# Reshaping a Minibinder for a RiboL-PSP-HEPN Protein

A serine sits at the heart of this site, offering a small hydroxyl group amid the bulky aromatic and aliphatic side chains of its helix. It belongs to our target, a RiboL-PSP-HEPN domain-containing protein from Alphaproteobacteria.

Target sequence: MISADLLQTYHSQLDGLKEVVRASAERSTIEPPDALFYENQNVFIKSYLVSACSILEAFIQDIASEYMLSIQGRINSANLPHNFVAWVAGHEKSTSEFKPFVGAKIRKDISDMISPNYWKTMKAFERIGIDISKPEVVAFKDYVVSIVEKRNKIVHHNDEASDLSFNDIIDAIDQFRAYTQCVFNAVVADPHLGGAT

Starting binder, 77 residues: SFEESLDELADFLLKILPKQDEKFIASFIKNNFGFILLAGLKDAKSEEEKEENRKIYEEKLDEALEKLKEMKKKLAQ

Predicted complex (target, then binder):
């Protein structure tokens, strides 16, 4: 079963980042202003946006992995023949094995698909059998896509982030905090998790 | 100075984040130091200055991570 402690870990990290951003903004406006923060605002803005997106990505990876581990545990407990599972799943050329089916490769495949980009997140969860596209999650779609695109420009195209402020980063953190709550709720509400047979 | 900026940044992050997980704080230090280094390299007037900034960065990063370990040991008491 996926624990609320997982969500709390990432909410704590988002709250910590938000405290850093607030303190940086205060240092840039005190009298006299702290030269480090005042003269390097774009540097810190870039760093904090990248950090926020990294926290989101780590959350998505962890919750998907925890779900997969739960399902893998149920499969392993069932002692299902490898060849029978491969045949039922429609694998045209599976390796023949006379041992229990194990899903370790499936975990690696989903990890390689993880991105904070909403569309990639939705597709990754769809593959493991969860529909996260509930209205409350979808409400964040355009915002999350937009923020992740900005992160990509900063990292890959050396965007200066001159159109962003510390307040914009605080807003992104608040949105990511709410978004992760909605994604968590969608995953734990899924009928295949834990109690469903 | 570049060196003073890294010292000030380390002290700032450690003051704000004392109750966060050590690995999380370490990632903040590394990420912020990395962006400050990139700015310092962009502003450097010579290859000699760039190399000096890289050496200062490495020394100050190690110092900041040691300060983090010391802070966490102290808080565990």
């Amino acid at each position: 079963m996926i624990s609320a402690d997982l969500l709390q870990t990432y909410h704590s990290q988002l709250d910590g980042l938000k405290e850093v951003v607030r303190a940086s903004a205060e240092r840039s406006t005190i009298e006299p202003p702290d030269a480090l923060f005042y003269e390097n605002q774009n540097v810190f803005i870039k760093s904090y946006l990248v950090s926020a997106c990294s926290i989101l990505e780590a959350f998505i990876q962890d919750i998907a992995s925890e779900y997969m581990l739960s399902i893998q545990g149920r499969i392993n407990s069932a002692n299902l023949p490898h060849n029978f599972v491969a045949w039922v799943a429609g694998h045209e050329k599976s390796t023949s094995e006379f041992k229990p089916f194990v899903g370790a490769k499936i975990r690696k495949d989903i990890s390689d698909m993880i991105s904070p980009n909403y569309w990639k997140t939705m597709k990754a969860f769809e593959r493991i059998g969860i529909d996260i596209s509930k209205p409350e999650v979808v409400a964040f779609k355009d915002y999350v896509v937009s923020i992740v695109e900005k992160r990509n420009k900063i990292v890959h195209h050396n965007d200066e982030a001159s159109d962003l402020s510390f307040n914009d980063i605080i807003d992104a953190i608040d949105q990511f905090r709410a978004y992760t709550q909605c994604v968590f709720n969608a995953v734990v509400a899924d009928p295949h998790l834990g109690g469903a047979t | 100075s570049f060196e003073e900026s890294l010292d000030e940044l380390a002290d700032f992050l450690l003051k704000i984040l004392p109750k966060q997980d050590e690995k999380f704080i370490a990632s903040f230090i590394k990420n912020n130091f990395g962006f400050i280094l990139l700015a310092g390299l962009k502003d450097a007037k010579s290859e000699e200055e760039k190399e000096e900034n890289r050496k200062i960065y490495e020394e100050k990063l190690d110092e900041a991570l040691e300060k983090l370990k010391e802070m966490k040991k102290k808080l565990a008491q």

All structures and binding effects described here are computed predictions, not laboratory measurements. Each step makes one substitution in the template, the best design so far.

## Step 1: F24N

Phe24, in the binder's second helix, rests against target Gln13 and Ile55. Can asparagine take its place?

Predicted affinity decreases sharply, and no reliable binding pose emerges. A small polar amide probably cannot cover the surface that the nonpolar ring covers.

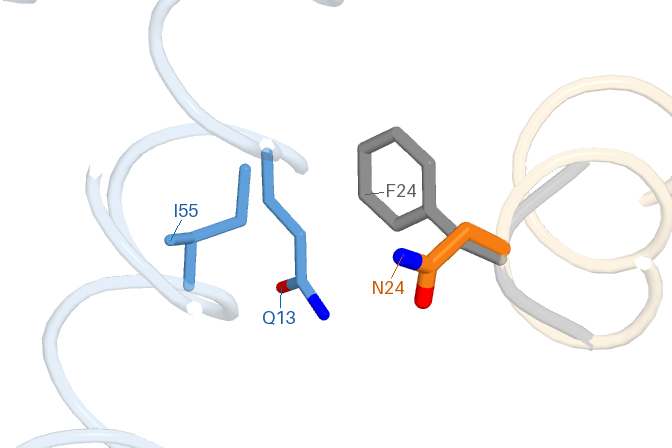
F24N overlaid on the earlier pose, with the old side chain gray, the new one orange, and target Gln13 and Ile55 blue. Each close-up shows one of several predicted models, with close polar atoms joined by dashes; some don't hold up in repeat predictions, and the text doesn't count them.

## Step 2: E8W

Glu8, in the binder's first helix, lies near another negative charge, target Asp34. What happens with an uncharged tryptophan there?

The result is a large predicted loss, with the binder's placement uncertain. The glutamate may contribute something that outweighs any repulsion.

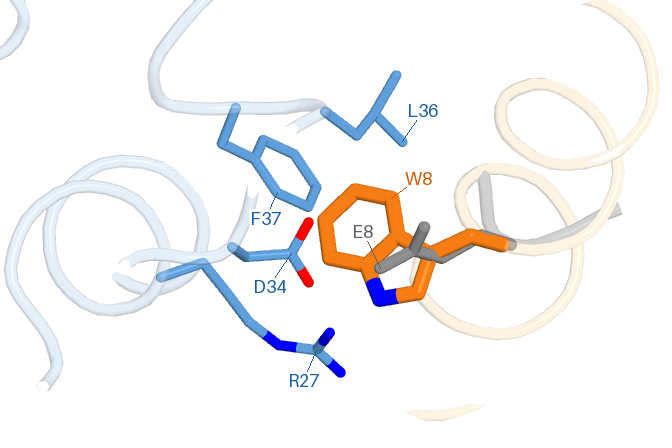
E8W overlaid on the earlier pose, near target Arg27, Asp34, Leu36 and Phe37.

## Step 3: E8M

How does a slimmer, flexible methionine fare in place of binder Glu8, beside target Asp34?

It ranks lower than the template and yields no dependable pose. Bulk alone therefore seems an incomplete explanation, and losing the charge may matter.

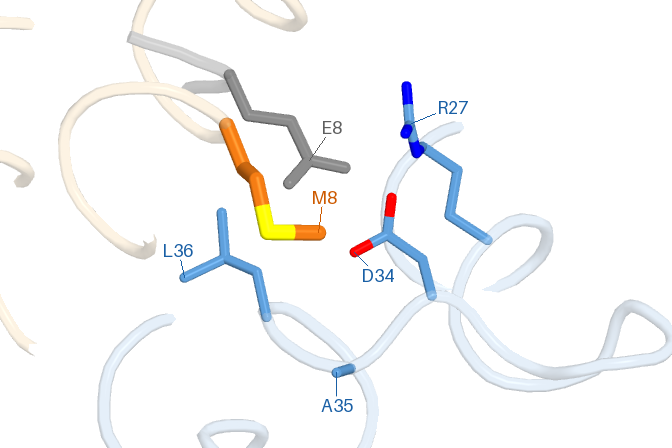
E8M beside target Arg27, Asp34 and Leu36.

## Step 4: Q20I

From a binder loop, Gln20 hydrogen bonds to both the backbone and side chain of target Ser12. What does isoleucine do here?

The modelled interaction gets much weaker, and the docking becomes doubtful. A hydrocarbon side chain can make neither bond, which is the likely cost.

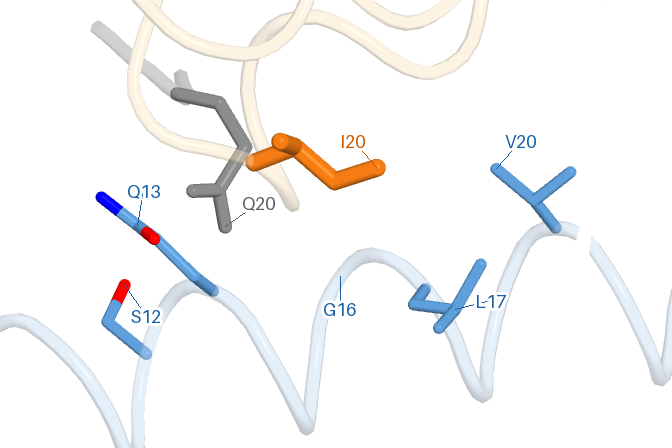
Q20I overlaid on the earlier pose, near target Ser12, Gln13 and Gly16.

## Step 5: Q20K

Lysine can donate hydrogen bonds. Can it stand in for binder Gln20 opposite target Ser12?

This variant ranks far lower, with no trustworthy pose. The site may need glutamine's neutral amide, which both donates and accepts at a shorter reach.

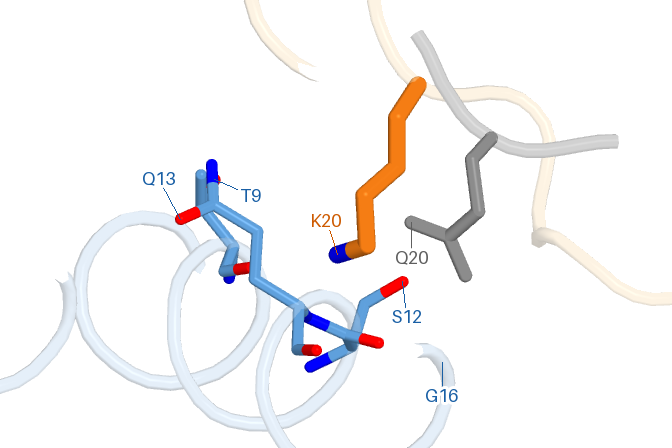
Q20K overlaid on the earlier pose, near target Thr9, Ser12 and Gln13.

## Step 6: F12H

Binder Phe12, in the first helix, nestles against target Ala23, Arg27 and Phe37. Will histidine's ring serve?

Predicted affinity decreases steeply, leaving the arrangement unresolved. Smaller and more polar, histidine is presumably a poor partner for a methyl group, a phenyl ring and arginine's long stem.

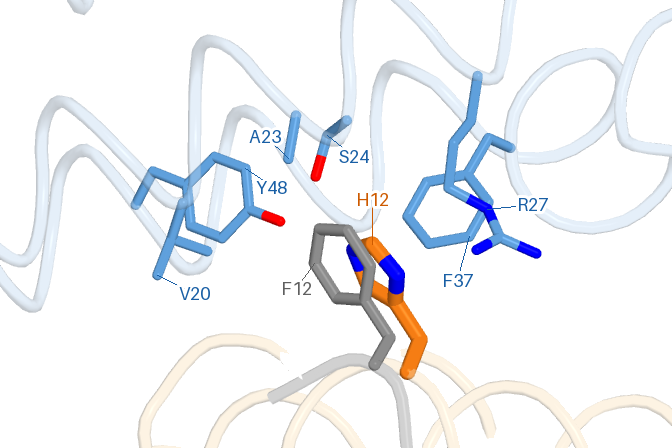
F12H among target Ala23, Arg27, Phe37 and Tyr48.

## Step 7: L17Y

Leu17, in the binder's loop, lies over target Gly16 and Val20. What follows if it grows into tyrosine?

A large predicted loss follows, and the binder cannot be placed with confidence. Glycine leaves a shallow hollow on the target helix, which may fit leucine but not a long, rigid ring.

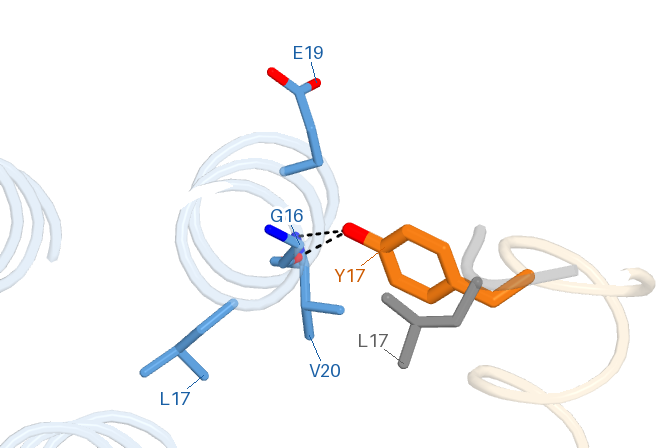
L17Y facing target Gly16 and Val20.

## Step 8: N32A

Asn32, in the binder's second helix, hydrogen bonds to the target's central serine, Ser47. What does trimming it to alanine do?

The modelled interaction gets weaker. Ala32 only grazes Ser47, and although binder Phe35 picks up target Ile154, that apparently fails to repay the missing bond and side-chain bulk.

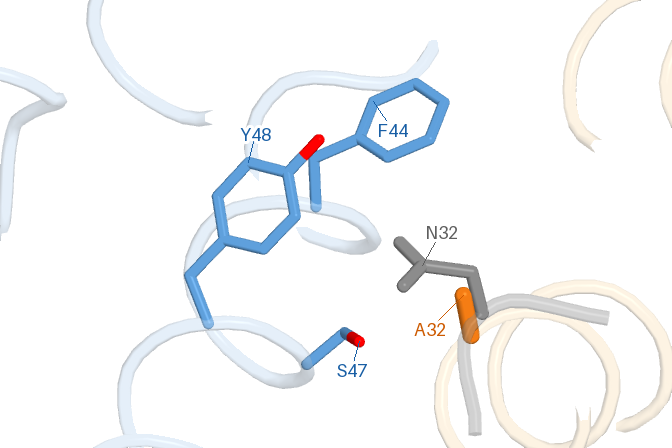
N32A opposite target Phe44, Ser47 and Tyr48.

## Step 9: F24H

Return to binder Phe24, against target Gln13 and Ile55. Is keeping a flat ring, as histidine does, enough?

The design ranks far lower, and its pose is unreliable. Taken with asparagine, this suggests that the position needs a nonpolar surface.

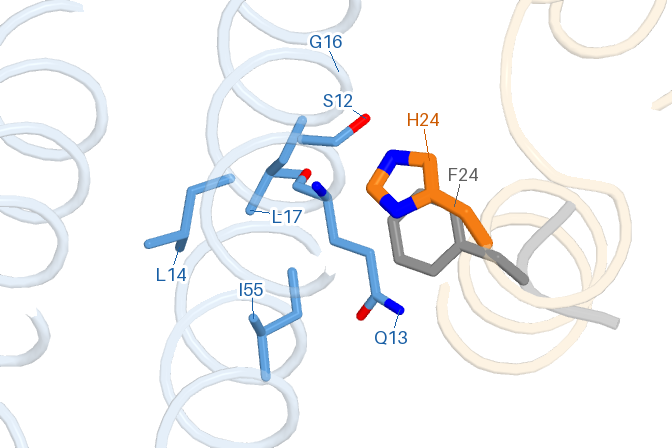
F24H near target Gln13, Leu17 and Ile55.

## Step 10: E8L

Leucine is neutral and suits helices. How does it compare with binder Glu8 next to target Asp34?

Predicted affinity decreases greatly, without a credible pose. Tryptophan, methionine and leucine all remove the charge, so attraction to nearby target Arg27 may be what they give up.

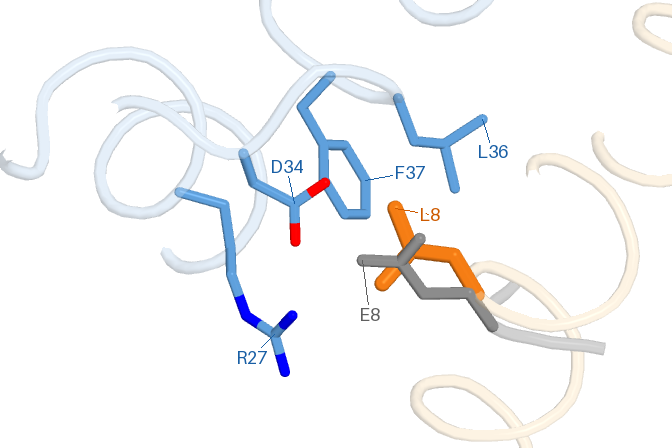
E8L overlaid on the earlier pose, near target Arg27, Asp34, Leu36 and Phe37.

## Step 11: I36Y

Ile36, in the binder's second helix, touches target Val43. What comes of putting tyrosine here?

It brings a large predicted gain and becomes the template. Tyr36 keeps Val43 and also reaches target Leu36 and Asn40, while binder Phe35 adds target Ile154. The longer ring probably covers surface that isoleucine leaves bare.

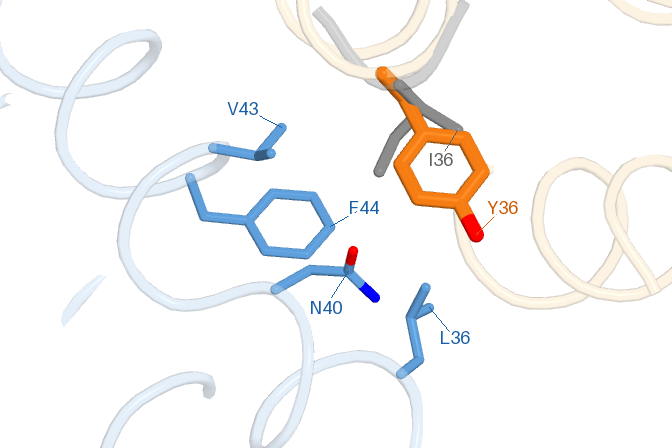
I36Y with target Leu36, Asn40, Val43 and Phe44.

## Step 12: F24Y

Tyrosine adds just a hydroxyl to binder Phe24. How does the patch formed by target Gln13 and Ile55 respond?

The modelled interaction gets far weaker, so phenylalanine stays. Tyr24 still lies against Gln13 and even hydrogen bonds to its backbone, but loses Ile55. All three replacements add polarity where nonpolar packing seems worth more than a hydrogen bond.

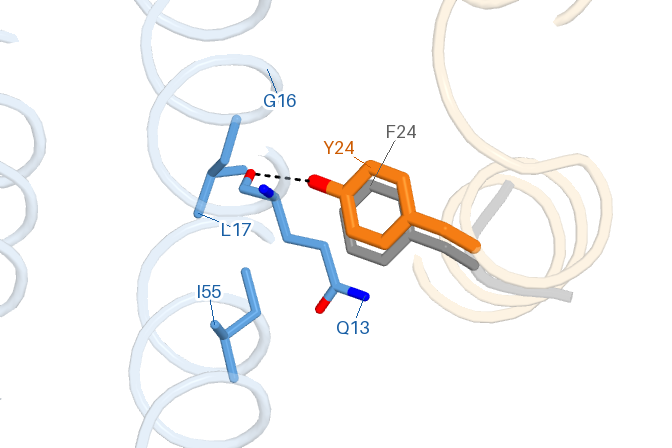
F24Y beside target Gln13 and Ile55.

## Step 13: L9I

Leu9, in the binder's first helix, leans on target Phe44. Does moving its branch point, to make isoleucine, matter?

Predicted affinity increases, and L9I joins I36Y in the template. Ile9 still meets Phe44, so the changes lie elsewhere: binder Asn31 gives up its hydrogen bonds to target Ser47, the backbone of binder Asn32 gains one to that serine, and binder Tyr36 slips off target Asn40. The binder may settle a little differently, but these contacts do not clearly explain the gain.

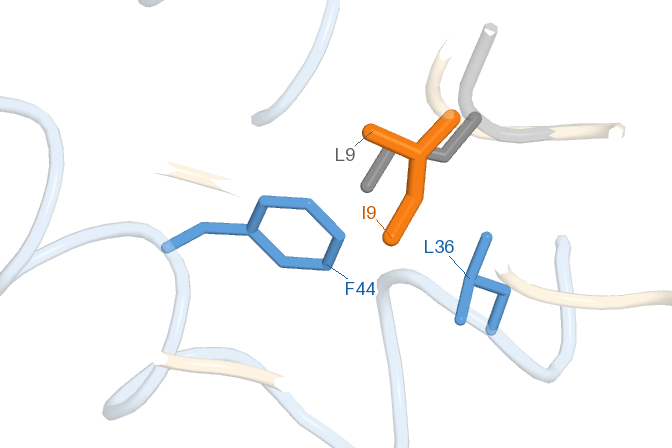
L9I next to target Leu36 and Phe44.

## Step 14: F28I

In this template, Phe28 of the binder's second helix contacts target Leu17, Val20, Tyr48 and Ser51. What happens when it shrinks to isoleucine?

The variant ranks higher and is carried forward as the template. Ile28 merely brushes target Leu17, Ser47 and Ser51, and binder Phe12 loses target Val20. However, binder Ile9 now reaches target Leu36, and binder Asn32 meets target Phe44. Removing bulk may let neighboring positions sit closer.

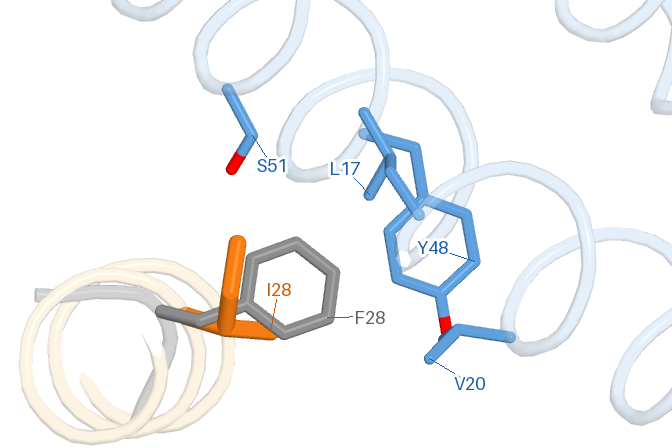
F28I among target Leu17, Val20, Tyr48 and Ser51.

## Step 15: I16M

Ile16, in the binder's first helix, sits against target Glu19 and Val20. Does methionine's longer reach make a difference?

Predicted affinity is essentially unchanged, and the template stands. Met16 keeps both partners and adds target Ala23, while binder Phe12 trades target Ser24 for Val20. These shifts may simply balance.

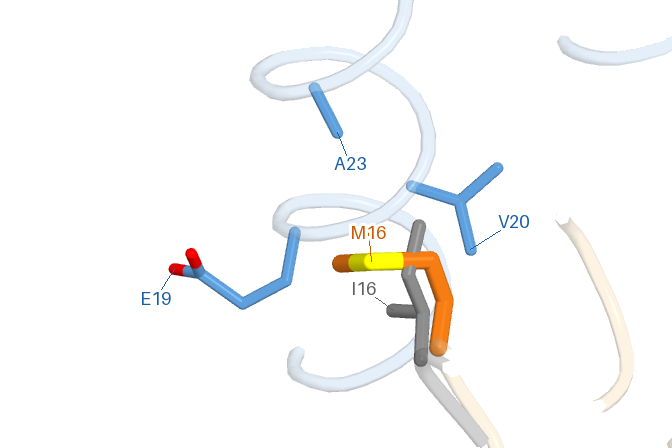
I16M alongside target Glu19, Val20 and Ala23.

## Step 16: I16V

And if binder Ile16, on target Glu19 and Val20, is shortened to valine?

The design ranks about level, so isoleucine remains. Val16 holds both contacts, and binder Phe12 regains target Val20. This position seems to accept nonpolar side chains of several lengths.

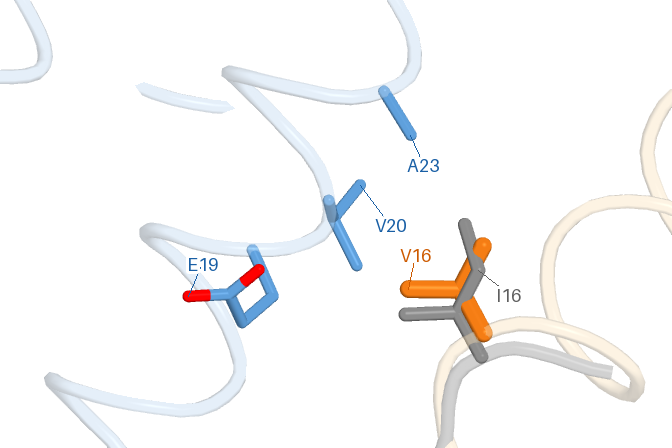
I16V alongside target Glu19, Val20 and Ala23.

## Step 17: N32V

Binder Asn32 now touches target Phe44 and hydrogen bonds to target Ser47 through both backbone and side chain. What does valine do in its place?

The modelled interaction holds roughly steady, and the template keeps asparagine. Val32 presses against Phe44 and Ser47, while the backbone of binder Asn31 bonds to that serine. Valine may recover through packing what alanine cannot, though the two are tried in different templates.

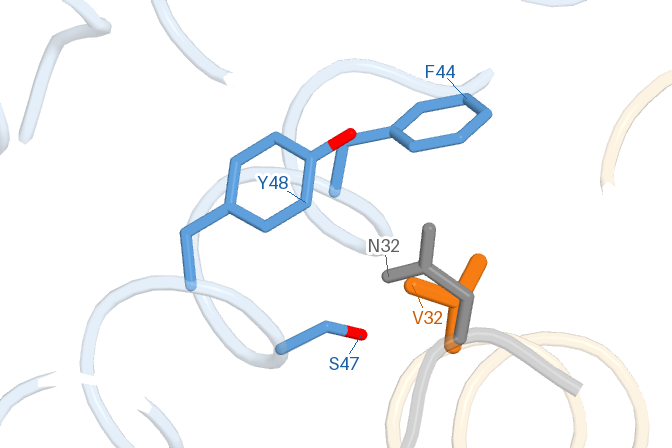
N32V opposite target Phe44, Ser47 and Tyr48.

## The design with L9I/F28I/I36Y

The best design overall carries L9I/F28I/I36Y. It ranks far higher than the start, and its interface is predicted with confidence.

Final sequence: SFEESLDEIADFLLKILPKQDEKFIASIIKNNFGFYLLAGLKDAKSEEEKEENRKIYEEKLDEALEKLKEMKKKLAQ

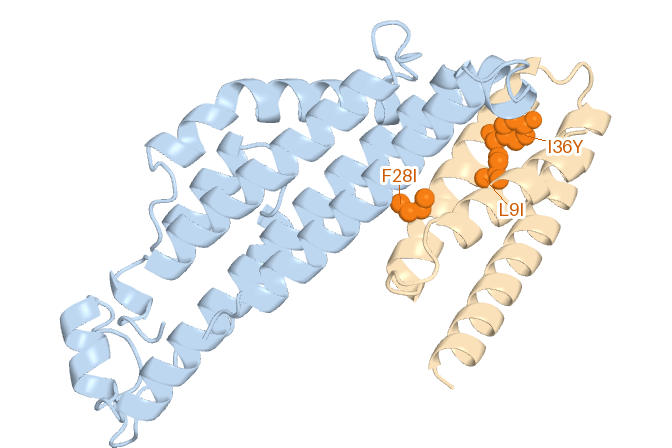
The final complex, with the target pale blue, the binder pale orange and the L9I/F28I/I36Y side chains as orange spheres.

## What does this target want from a binder?

The predictions favor a largely nonpolar face spread over two binder helices. Tyr36 gives the largest predicted gain, spanning target Leu36, Asn40 and Val43 in the final model. Binder positions 12 and 24 favor phenylalanine, against target Phe37 and Ile55 respectively, and position 17 favors leucine over tyrosine. Isoleucine is preferred at 9 and 28, while 16 accepts isoleucine, methionine or valine.

Among the binder's polar residues, the predictions favor keeping Gln20 on target Ser12, and Glu8, which forms a salt bridge with target Arg27 in the final model despite nearby Asp34. Opposite target Ser47, position 32 takes asparagine or valine. Binder Asn31, Phe35 and Lys42 also contact the target, at Ser51, Val50 and Glu160 respectively, but no substitution tests their importance.

The predictions argue against polar replacements at binder positions 12 and 24, hydrophobic ones at 8, isoleucine or lysine at 20, and alanine at 32. They also show that the value of a ring depends on its place: adding one helps at 36, whereas removing one helps at 28.